Scientist: The target is a FecR N-terminal domain-containing protein from Pseudomonas: MDTADDGLIGQVRLQALRRFLEIHRSPDDKDKLSALAQWLEQCPTHRQAFRELGQALAKVAEDPDVLETALEAMLLQYSAGSTRH

The starting binder is a nanobody, numbered sequentially along its chain: EVQLVESGGGVVQPGGSLRLSCAASGFISGIISSYWYRQAAGIERELIASINLDDNTNYVDSVKGRFTISRDNSENTMYLQMNSLRAEDTGLYYCAALQLRRARGGIVGVYEYWGQGTLVTVSS

A model of the two together, with the target as the first chain:
């Protein structure tokens, strides 16, 4: 795994994944959409991470169930990468 | 695809006011946030104001109290009212929007759109 700076970037990417999965599961939930918008406004790094996630997922996303499985797998990967083992 | 077109820029004296417009067209379903950015010469674009789908707004400190973002959903147009303008407000002003794309009951993509910019010059 990467340096301490990459660990911070990994936390932002983890947050982006959690927020994307949350919206994917509940695409019409206005409270969750508003919370996402507020998180995106906090920092340019948040917007960048969320855009990069969307671009990566566009390459795999033809089926919502396949997309959700990929999101869950990425979430596990980033969580393991964020912890020291 | 979404198209964004800014208008309303111009030359104004310090202390003056301008109102910028950002008209959105095309496939606008799924836009969750809209933004105003500005870019002074030699500087990277700066987020200055945002409005989300619930009409909650945010501003950077340098414009808070002077600028007001608003939206007219019947015209698919966002506005930036700029009052008490200063020389340091001079720059290109861009609108932007973040859209979530839907397919088969889920969100499958994220897109960001930009207008071409409108020039604001604050000069005595």
């Amino acid at each position: 795994m990467d340096t301490a700076d990459d660990g911070l970037i990994g936390q932002v990417r983890l947050q982006a994944l959690r927020r994307f999965l949350e919206i994917h599961r509940s695409p019409d939930d206005k409270d969750k959409l508003s919370a996402l918008a507020q998180w995106l406004e906090q920092c340019p790094t948040h917007r960048q991470a969320f855009r990069e996630l969307g671009q990566a997922l566009a390459k795999v996303a033809e089926d919502p169930d396949v997309l959700e499985t990929a999101l869950e797998a990425m979430l596990l990967q980033y969580s393991a990468g964020s912890t020291r083992h | 695809e979404v198209q964004l077109v800014e208008s309303g820029g111009g030359v104004v004296q310090p202390g003056g006011s301008l109102r910028l417009s950002c008209a959105a067209s095309g496939f606008i379903s799924g836009i969750i946030s809209s933004y105003w950015y500005r870019q002074a010469a030699g500087i990277e674009r700066e987020l200055i104001a945002s409005i989300n789908l619930d009409d909650n707004t945010n501003y950077v400190d340098s414009v808070k109290g002077r600028f007001t973002i608003s939206r007219d959903n019947s015209e698919n147009t966002m506005y930036l009212q700029m009052n008490s303008l200063r020389a340091e407000d001079t720059g290109l002003y861009y609108c932007a929007a973040l859209q979530l794309r839907r397919a088969r009951g889920g969100i499958v993509g994220v897109y960001e759109y930009w207008g071409q910019g409108t020039l604001v010059t604050v000069s005595s």

Colleague: Every structure here, and every gain, loss or lack of change in binding, is a computational estimate rather than a measurement.

Scientist: In the binder's CDR3 loop, Arg102 forms a salt bridge with target Asp28, and Arg104 rests against target Pro64. Could R102V/R104M cost the binder some of its grip?

Colleague: Yes, the predicted grip loosens, so both arginines stay. The mutant cannot be placed reliably on the target, which leaves the cause unclear.

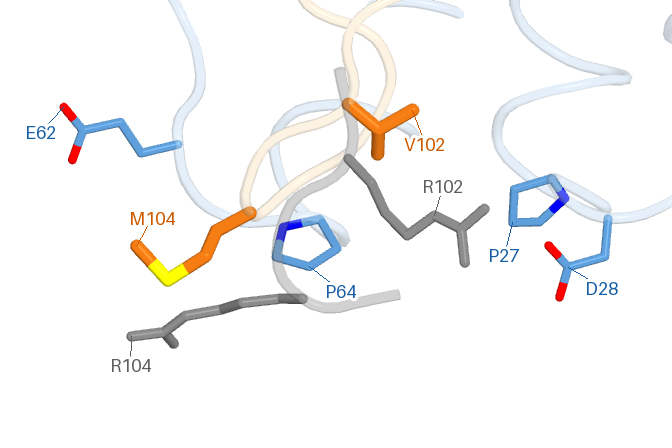
R102V/R104M near target Pro27, Asp28, Glu62 and Pro64, with old side chains gray, new ones orange and target residues blue. In every panel, a dashed line is a polar contact in that particular model; a bond that most other predictions lack is treated as absent in the text.

Scientist: Also in CDR3, Leu98 touches target Leu40. Is L98F worth pursuing?

Colleague: Yes, it is predicted to bind far better and becomes the best design so far. Phe98 keeps target Leu40 and adds Arg47, Phe50 and Arg51. The broad ring probably fills space between these helical residues that leucine leaves open.

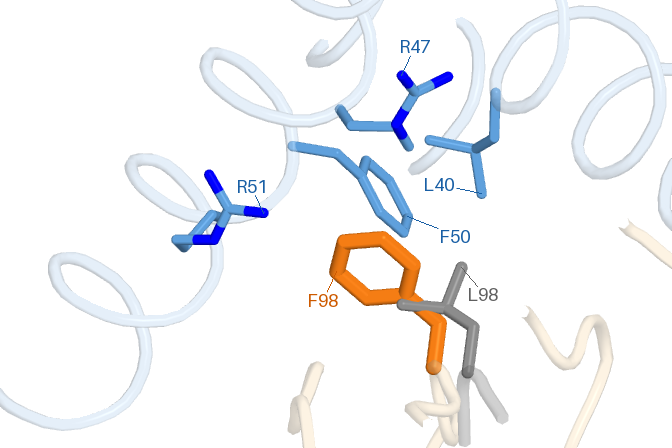
L98F with target Leu40, Arg47, Phe50 and Arg51.

Scientist: Ile28 in CDR1 has no stable contact, and Gly106 in CDR3 only grazes target His24 and Pro27. Does I28T/G106R make the binder stickier?

Colleague: Yes, stickier by prediction, and both mutations carry forward. Arg106 hydrogen-bonds to the side chain and backbone of target His24, lies against Pro64 and forms a salt bridge with Glu68. Thr28 still has no lasting contact, so the arginine's reach and charge offer a plausible explanation, though neither mutation is assessed alone.

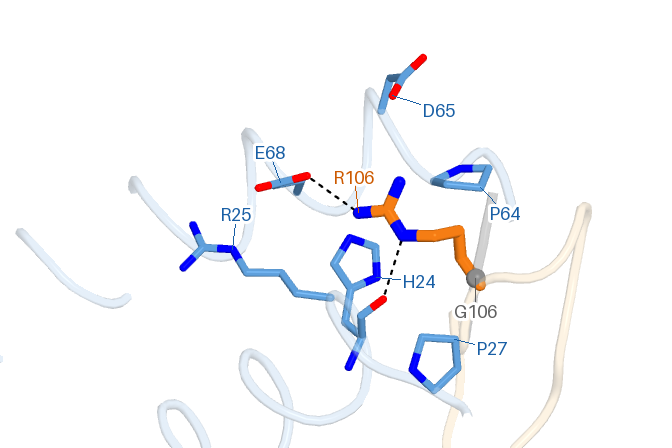
G106R with target His24, Pro27, Pro64 and Glu68.

Scientist: Binder Arg102 now pairs with target Asp28 and leans on Pro27, hydrogen-bonding to its backbone. What's the binding verdict on R102N?

Colleague: No real change is predicted, so Arg102 stays. Asn102 merely brushes target Pro27, suggesting that the salt bridge and hydrogen bond add little, perhaps because water competes for them.

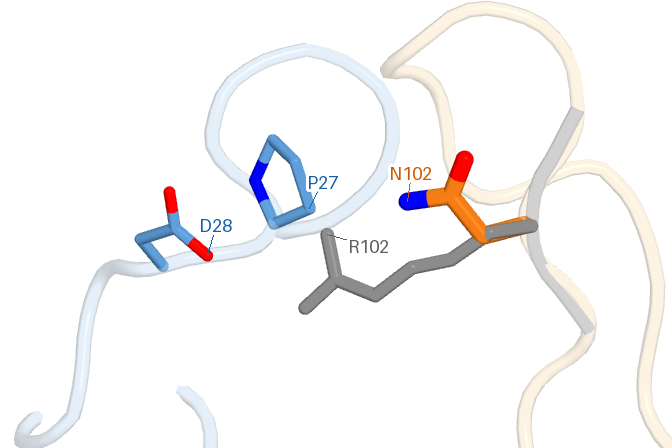
R102N beside target Pro27 and Asp28.

Scientist: Gly109 in CDR3 makes only faint contact with target Phe20 and Leu57. Could G109P weaken the binder's hold?

Colleague: Yes, the modelled hold is far weaker, and the mutant is dropped. Pro109 meets target Phe20, Leu57 and Leu67, but binder Leu100 leaves target Phe50, and binder Arg106 loses its hydrogen bonds to target His24. The loop may need glycine's small size or backbone freedom here.

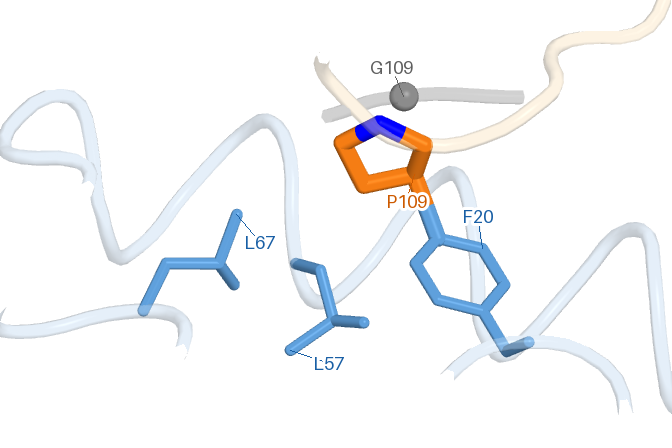
G109P with target Phe20, Leu57 and Leu67.

Scientist: Asn52 in CDR2 touches target Ala37 and hydrogen-bonds to Glu41, while binder Phe98 sits among target Leu40, Arg47, Phe50 and Arg51. Is N52Y/F98L worth pursuing?

Colleague: No, it is expected to bind worse. The binder shifts, with Tyr52 keeping the bond to target Glu41 and adding Ser34 and Gln38, while Leu98 reaches only target Ala37 and Leu40. Given L98F, losing the ring is the likely cause; the tyrosine's own effect is unknown.

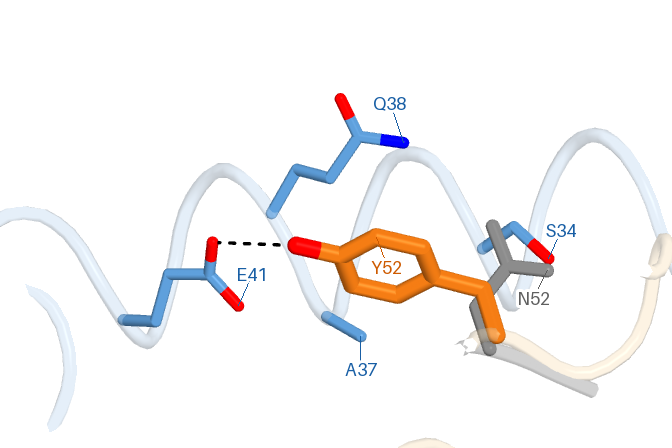
N52Y with target Ser34, Ala37, Gln38 and Glu41, the old binder overlaid on the new pose.

Scientist: Val110 in CDR3 nestles against target Phe20, Phe50 and Gly54. Does V110F make the binder stickier?

Colleague: No, it is computed to be less sticky and is set aside. Phe110 adds target Leu53 and Leu57 to those contacts, while binder Leu100 loses target Phe50. The ring may be too bulky for this nonpolar patch, even though it touches more of it.

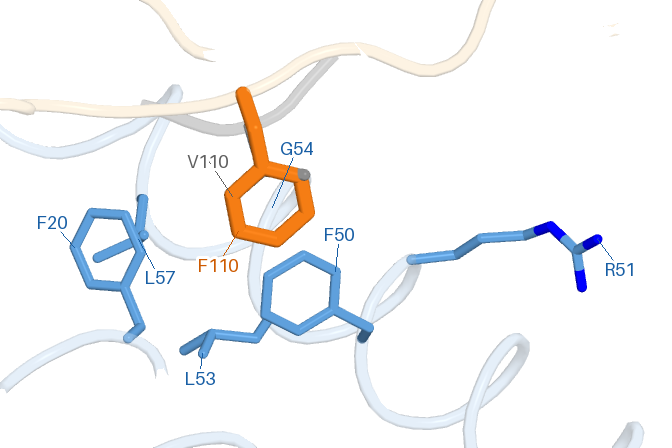
V110F with target Phe20, Phe50, Leu53, Gly54 and Leu57.

Scientist: Ser50 in CDR2 hardly reaches target Glu41, and binder Arg104 now pairs with target Asp63 while resting on Pro64. What's the verdict on S50Y/R104Y?

Colleague: Predicted binding is about level, and neither mutation is kept. Tyr50 hydrogen-bonds to target Glu41, while Tyr104 retains target Pro64 without the salt bridge. The effects may cancel, or both may be small.

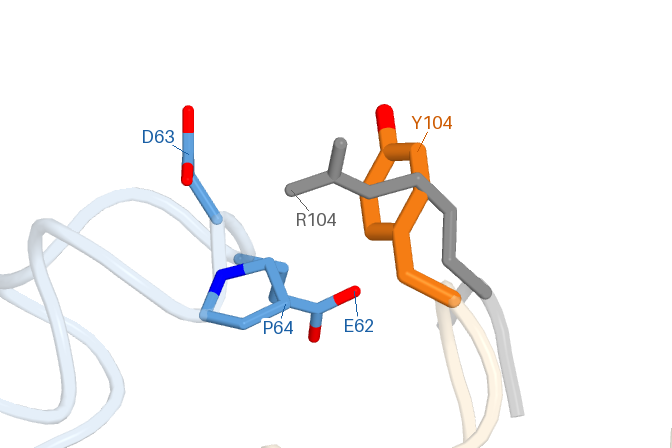
R104Y beside target Glu62, Asp63 and Pro64.

Scientist: Leu53 in CDR2 lies against target Leu33. Could L53S/R104K, which also replaces the arginine at target Asp63 and Pro64, cost some grip?

Colleague: No, the modelled grip stays about as before, and the best design so far stands. Ser53 has no lasting contact and Lys104 keeps only target Pro64, while binder Arg106 gains a salt bridge to target Asp65. The leucine's contact seems dispensable.

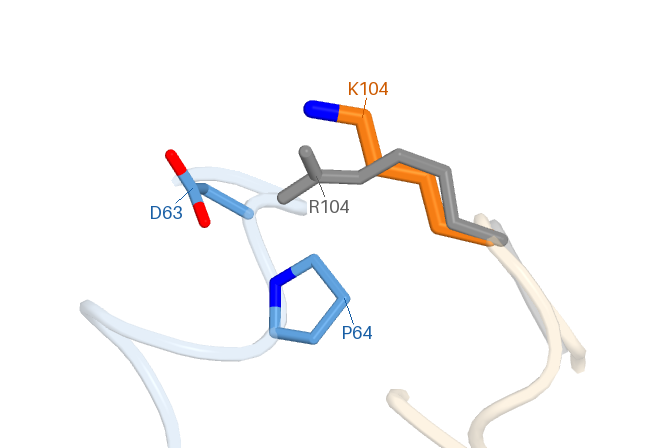
R104K, from the L53S/R104K mutant, with target Asp63 and Pro64.

Scientist: Is R104K alone, at that same spot by target Asp63 and Pro64, worth pursuing?

Colleague: Not for binding, which is predicted to be unchanged. Here Lys104 preserves both the salt bridge and the proline contact, as suits another long, positive side chain.

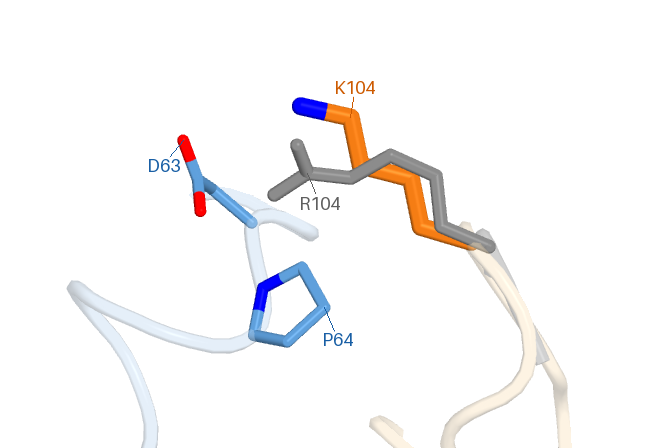
R104K alone, with target Asp63 and Pro64.

Scientist: Binder Gly109 skims target Phe20 and Leu57, and binder Val110 contacts target Phe20, Phe50 and Gly54. Does G109H/V110W make the binder stickier?

Colleague: No, it is far less sticky in the predictions and is dropped. His109 meets target Gly54 and Ala58, and Trp110 keeps valine's partners. However, binder Phe98 loses target Arg47 and Arg51, and binder Leu100 loses target Phe50. The added bulk probably unseats the loop, though the blame cannot be divided.

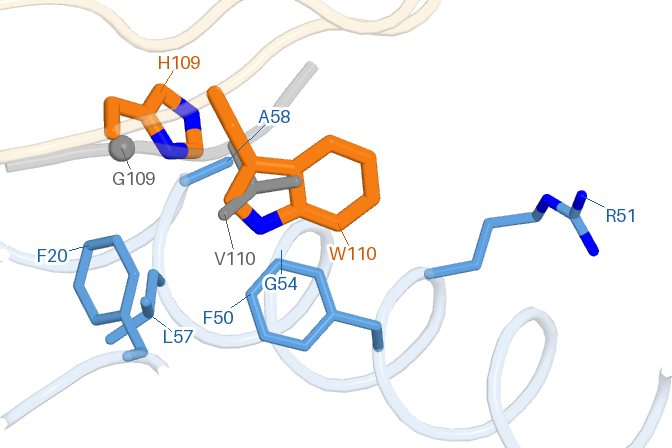
G109H/V110W with target Phe20, Phe50, Gly54, Leu57 and Ala58.

Scientist: Back at binder Leu53, which touches target Leu33, what's the verdict on L53Y?

Colleague: Indifferent, with no real change in computed binding, so leucine stays. Tyr53 keeps target Leu33 and hydrogen-bonds to the backbone of target Lys30. That bond may simply replace one to water.

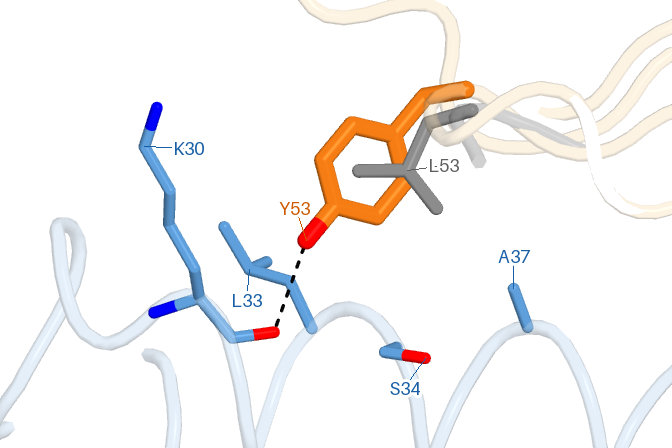
L53Y with target Lys30, Leu33, Ser34 and Ala37.

Scientist: Binder Phe98 contacts target Leu40, Arg47, Phe50 and Arg51, and binder Arg106 engages target His24, Pro64 and Glu68. Could F98D/R106K loosen the grip?

Colleague: Yes, the predicted grip loosens, and neither mutation is kept. Asp98 scarcely reaches target Leu40 and Arg51. Lys106 still lies against target His24 and Pro64, but without the hydrogen bonds or salt bridge. Both losses may matter, and a negative charge near the target's arginines seems no substitute for the ring.

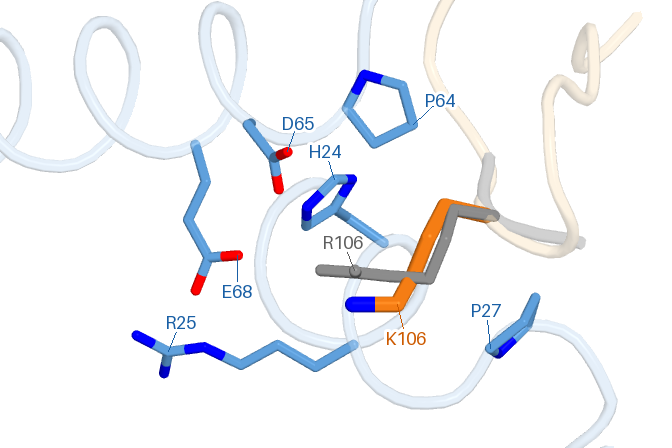
R106K with target His24, Pro64, Asp65 and Glu68.

Scientist: Ile107 in CDR3 touches target Phe20, Ile23 and Pro27, and its backbone hydrogen-bonds to target His24. Is I107V worth pursuing?

Colleague: Not for binding; the prediction is about the same. Val107 keeps all those contacts, so isoleucine's extra carbon appears unnecessary.

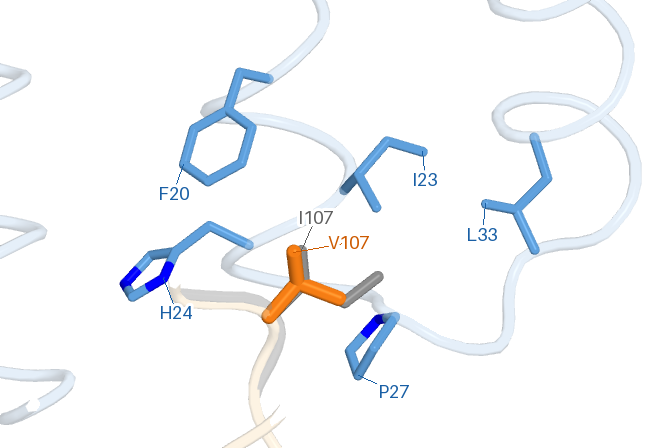
I107V with target Phe20, Ile23, His24 and Pro27.

Scientist: Ser33 in CDR1 grazes target Ala37 and Leu40, while Leu100 in CDR3 sits against target Ile23 and Phe50. Does S33F/L100D make the binder stickier?

Colleague: No, it is modelled as less sticky and is left behind. Binder Phe33 settles onto target Ala37, Leu40 and Glu41, but Asp100 finds no stable partner. Putting a charge beside a nonpolar surface is plausibly costly, though the phenylalanine could also contribute.

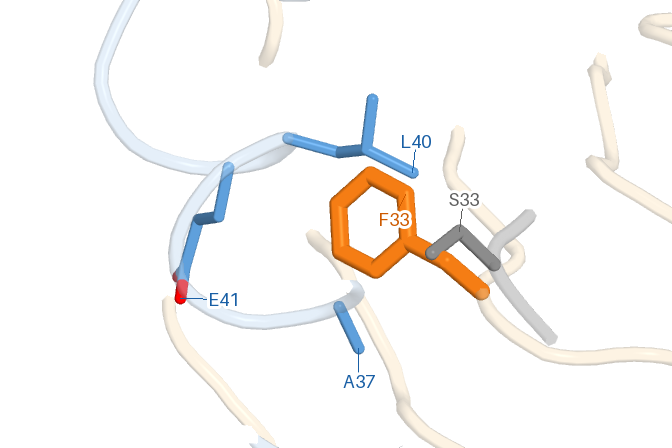
S33F with target Ala37, Leu40 and Glu41.

Scientist: Arg101 in CDR3 forms a salt bridge with target Glu62. What's the verdict on R101H?

Colleague: No real change in binding is expected, so arginine remains. His101 hydrogen-bonds to the same glutamate, which suggests that a full positive charge is optional here.

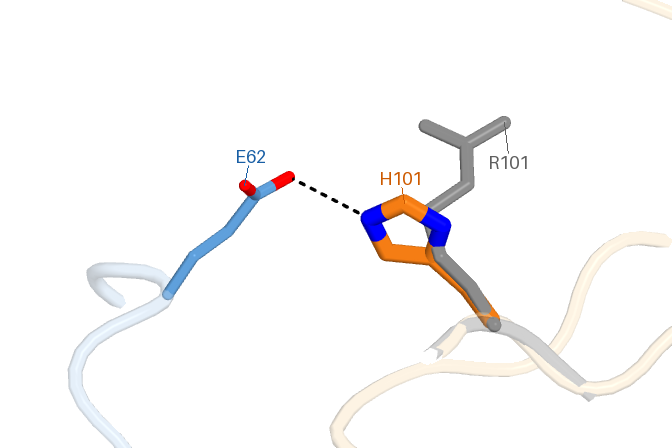
R101H beside target Glu62.

Scientist: Could V110P, replacing the valine against target Phe20, Phe50 and Gly54, cost the binder some grip?

Colleague: No, the predicted grip tightens, making this the best design so far. Pro110 keeps those partners and adds target Leu53. Binder Leu100 moves from target Ile23 and Phe50 to Phe20, and binder Arg104 gains a salt bridge to target Asp65. Proline's compact ring probably fits where aromatic rings crowd, and it may also steady the loop.

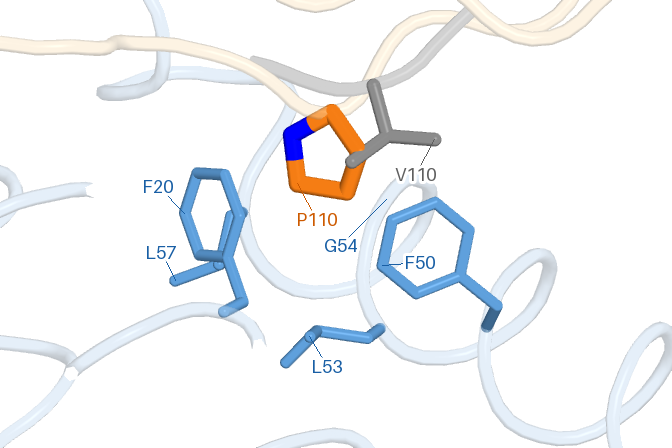
V110P with target Phe20, Phe50, Leu53 and Gly54.

Scientist: Binder Leu53 still rests on target Leu33. Is L53H worth pursuing?

Colleague: Not for binding, which is computed to be about equal. His53 keeps that contact and hydrogen-bonds to target Ser34. As with tyrosine, an extra polar contact here seems to add little.

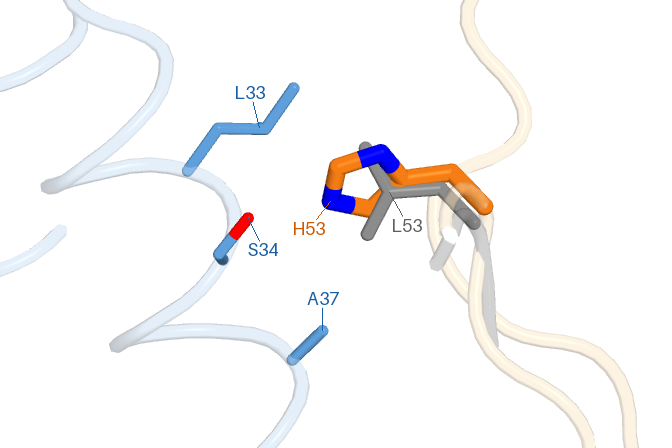
L53H with target Leu33, Ser34 and Ala37.

Scientist: Which design ranks highest overall?

Colleague: The one carrying I28T/L98F/G106R/V110P, which has a confidently modelled interface and is predicted to bind far better than the start: EVQLVESGGGVVQPGGSLRLSCAASGFTSGIISSYWYRQAAGIERELIASINLDDNTNYVDSVKGRFTISRDNSENTMYLQMNSLRAEDTGLYYCAAFQLRRARGRIVGPYEYWGQGTLVTVSS

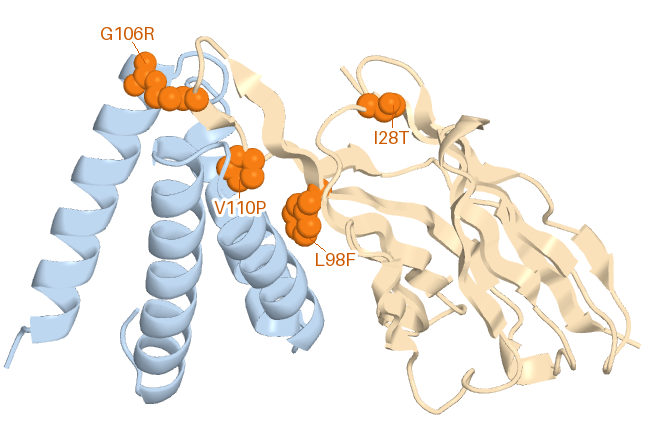
The whole final complex, with the target pale blue, the binder pale orange and side chains that differ from the start as orange spheres.

Scientist: So what does this target want from a binder?

Colleague: The predictions favor a CDR3 that fits closely against the target's helices. That means an aromatic ring at binder position 98, among target Leu40, Arg47, Phe50 and Arg51, and a compact nonpolar residue at 110, preferably proline, against target Phe20, Phe50, Leu53 and Gly54. They also favor glycine at binder 109. Arginine at 106, reaching target His24 and Glu68, and a nonpolar residue at 100 look useful too, though that evidence comes from paired mutations.

Binder positions 53, 101, 102 and 104 tolerate some substitution, and 107 accepts valine or isoleucine. The predictions argue against proline at 109, aromatic bulk at 110 and, less certainly, aspartate at 98 or 100. Extra contacts alone do not improve predicted binding, especially when neighboring residues lose theirs.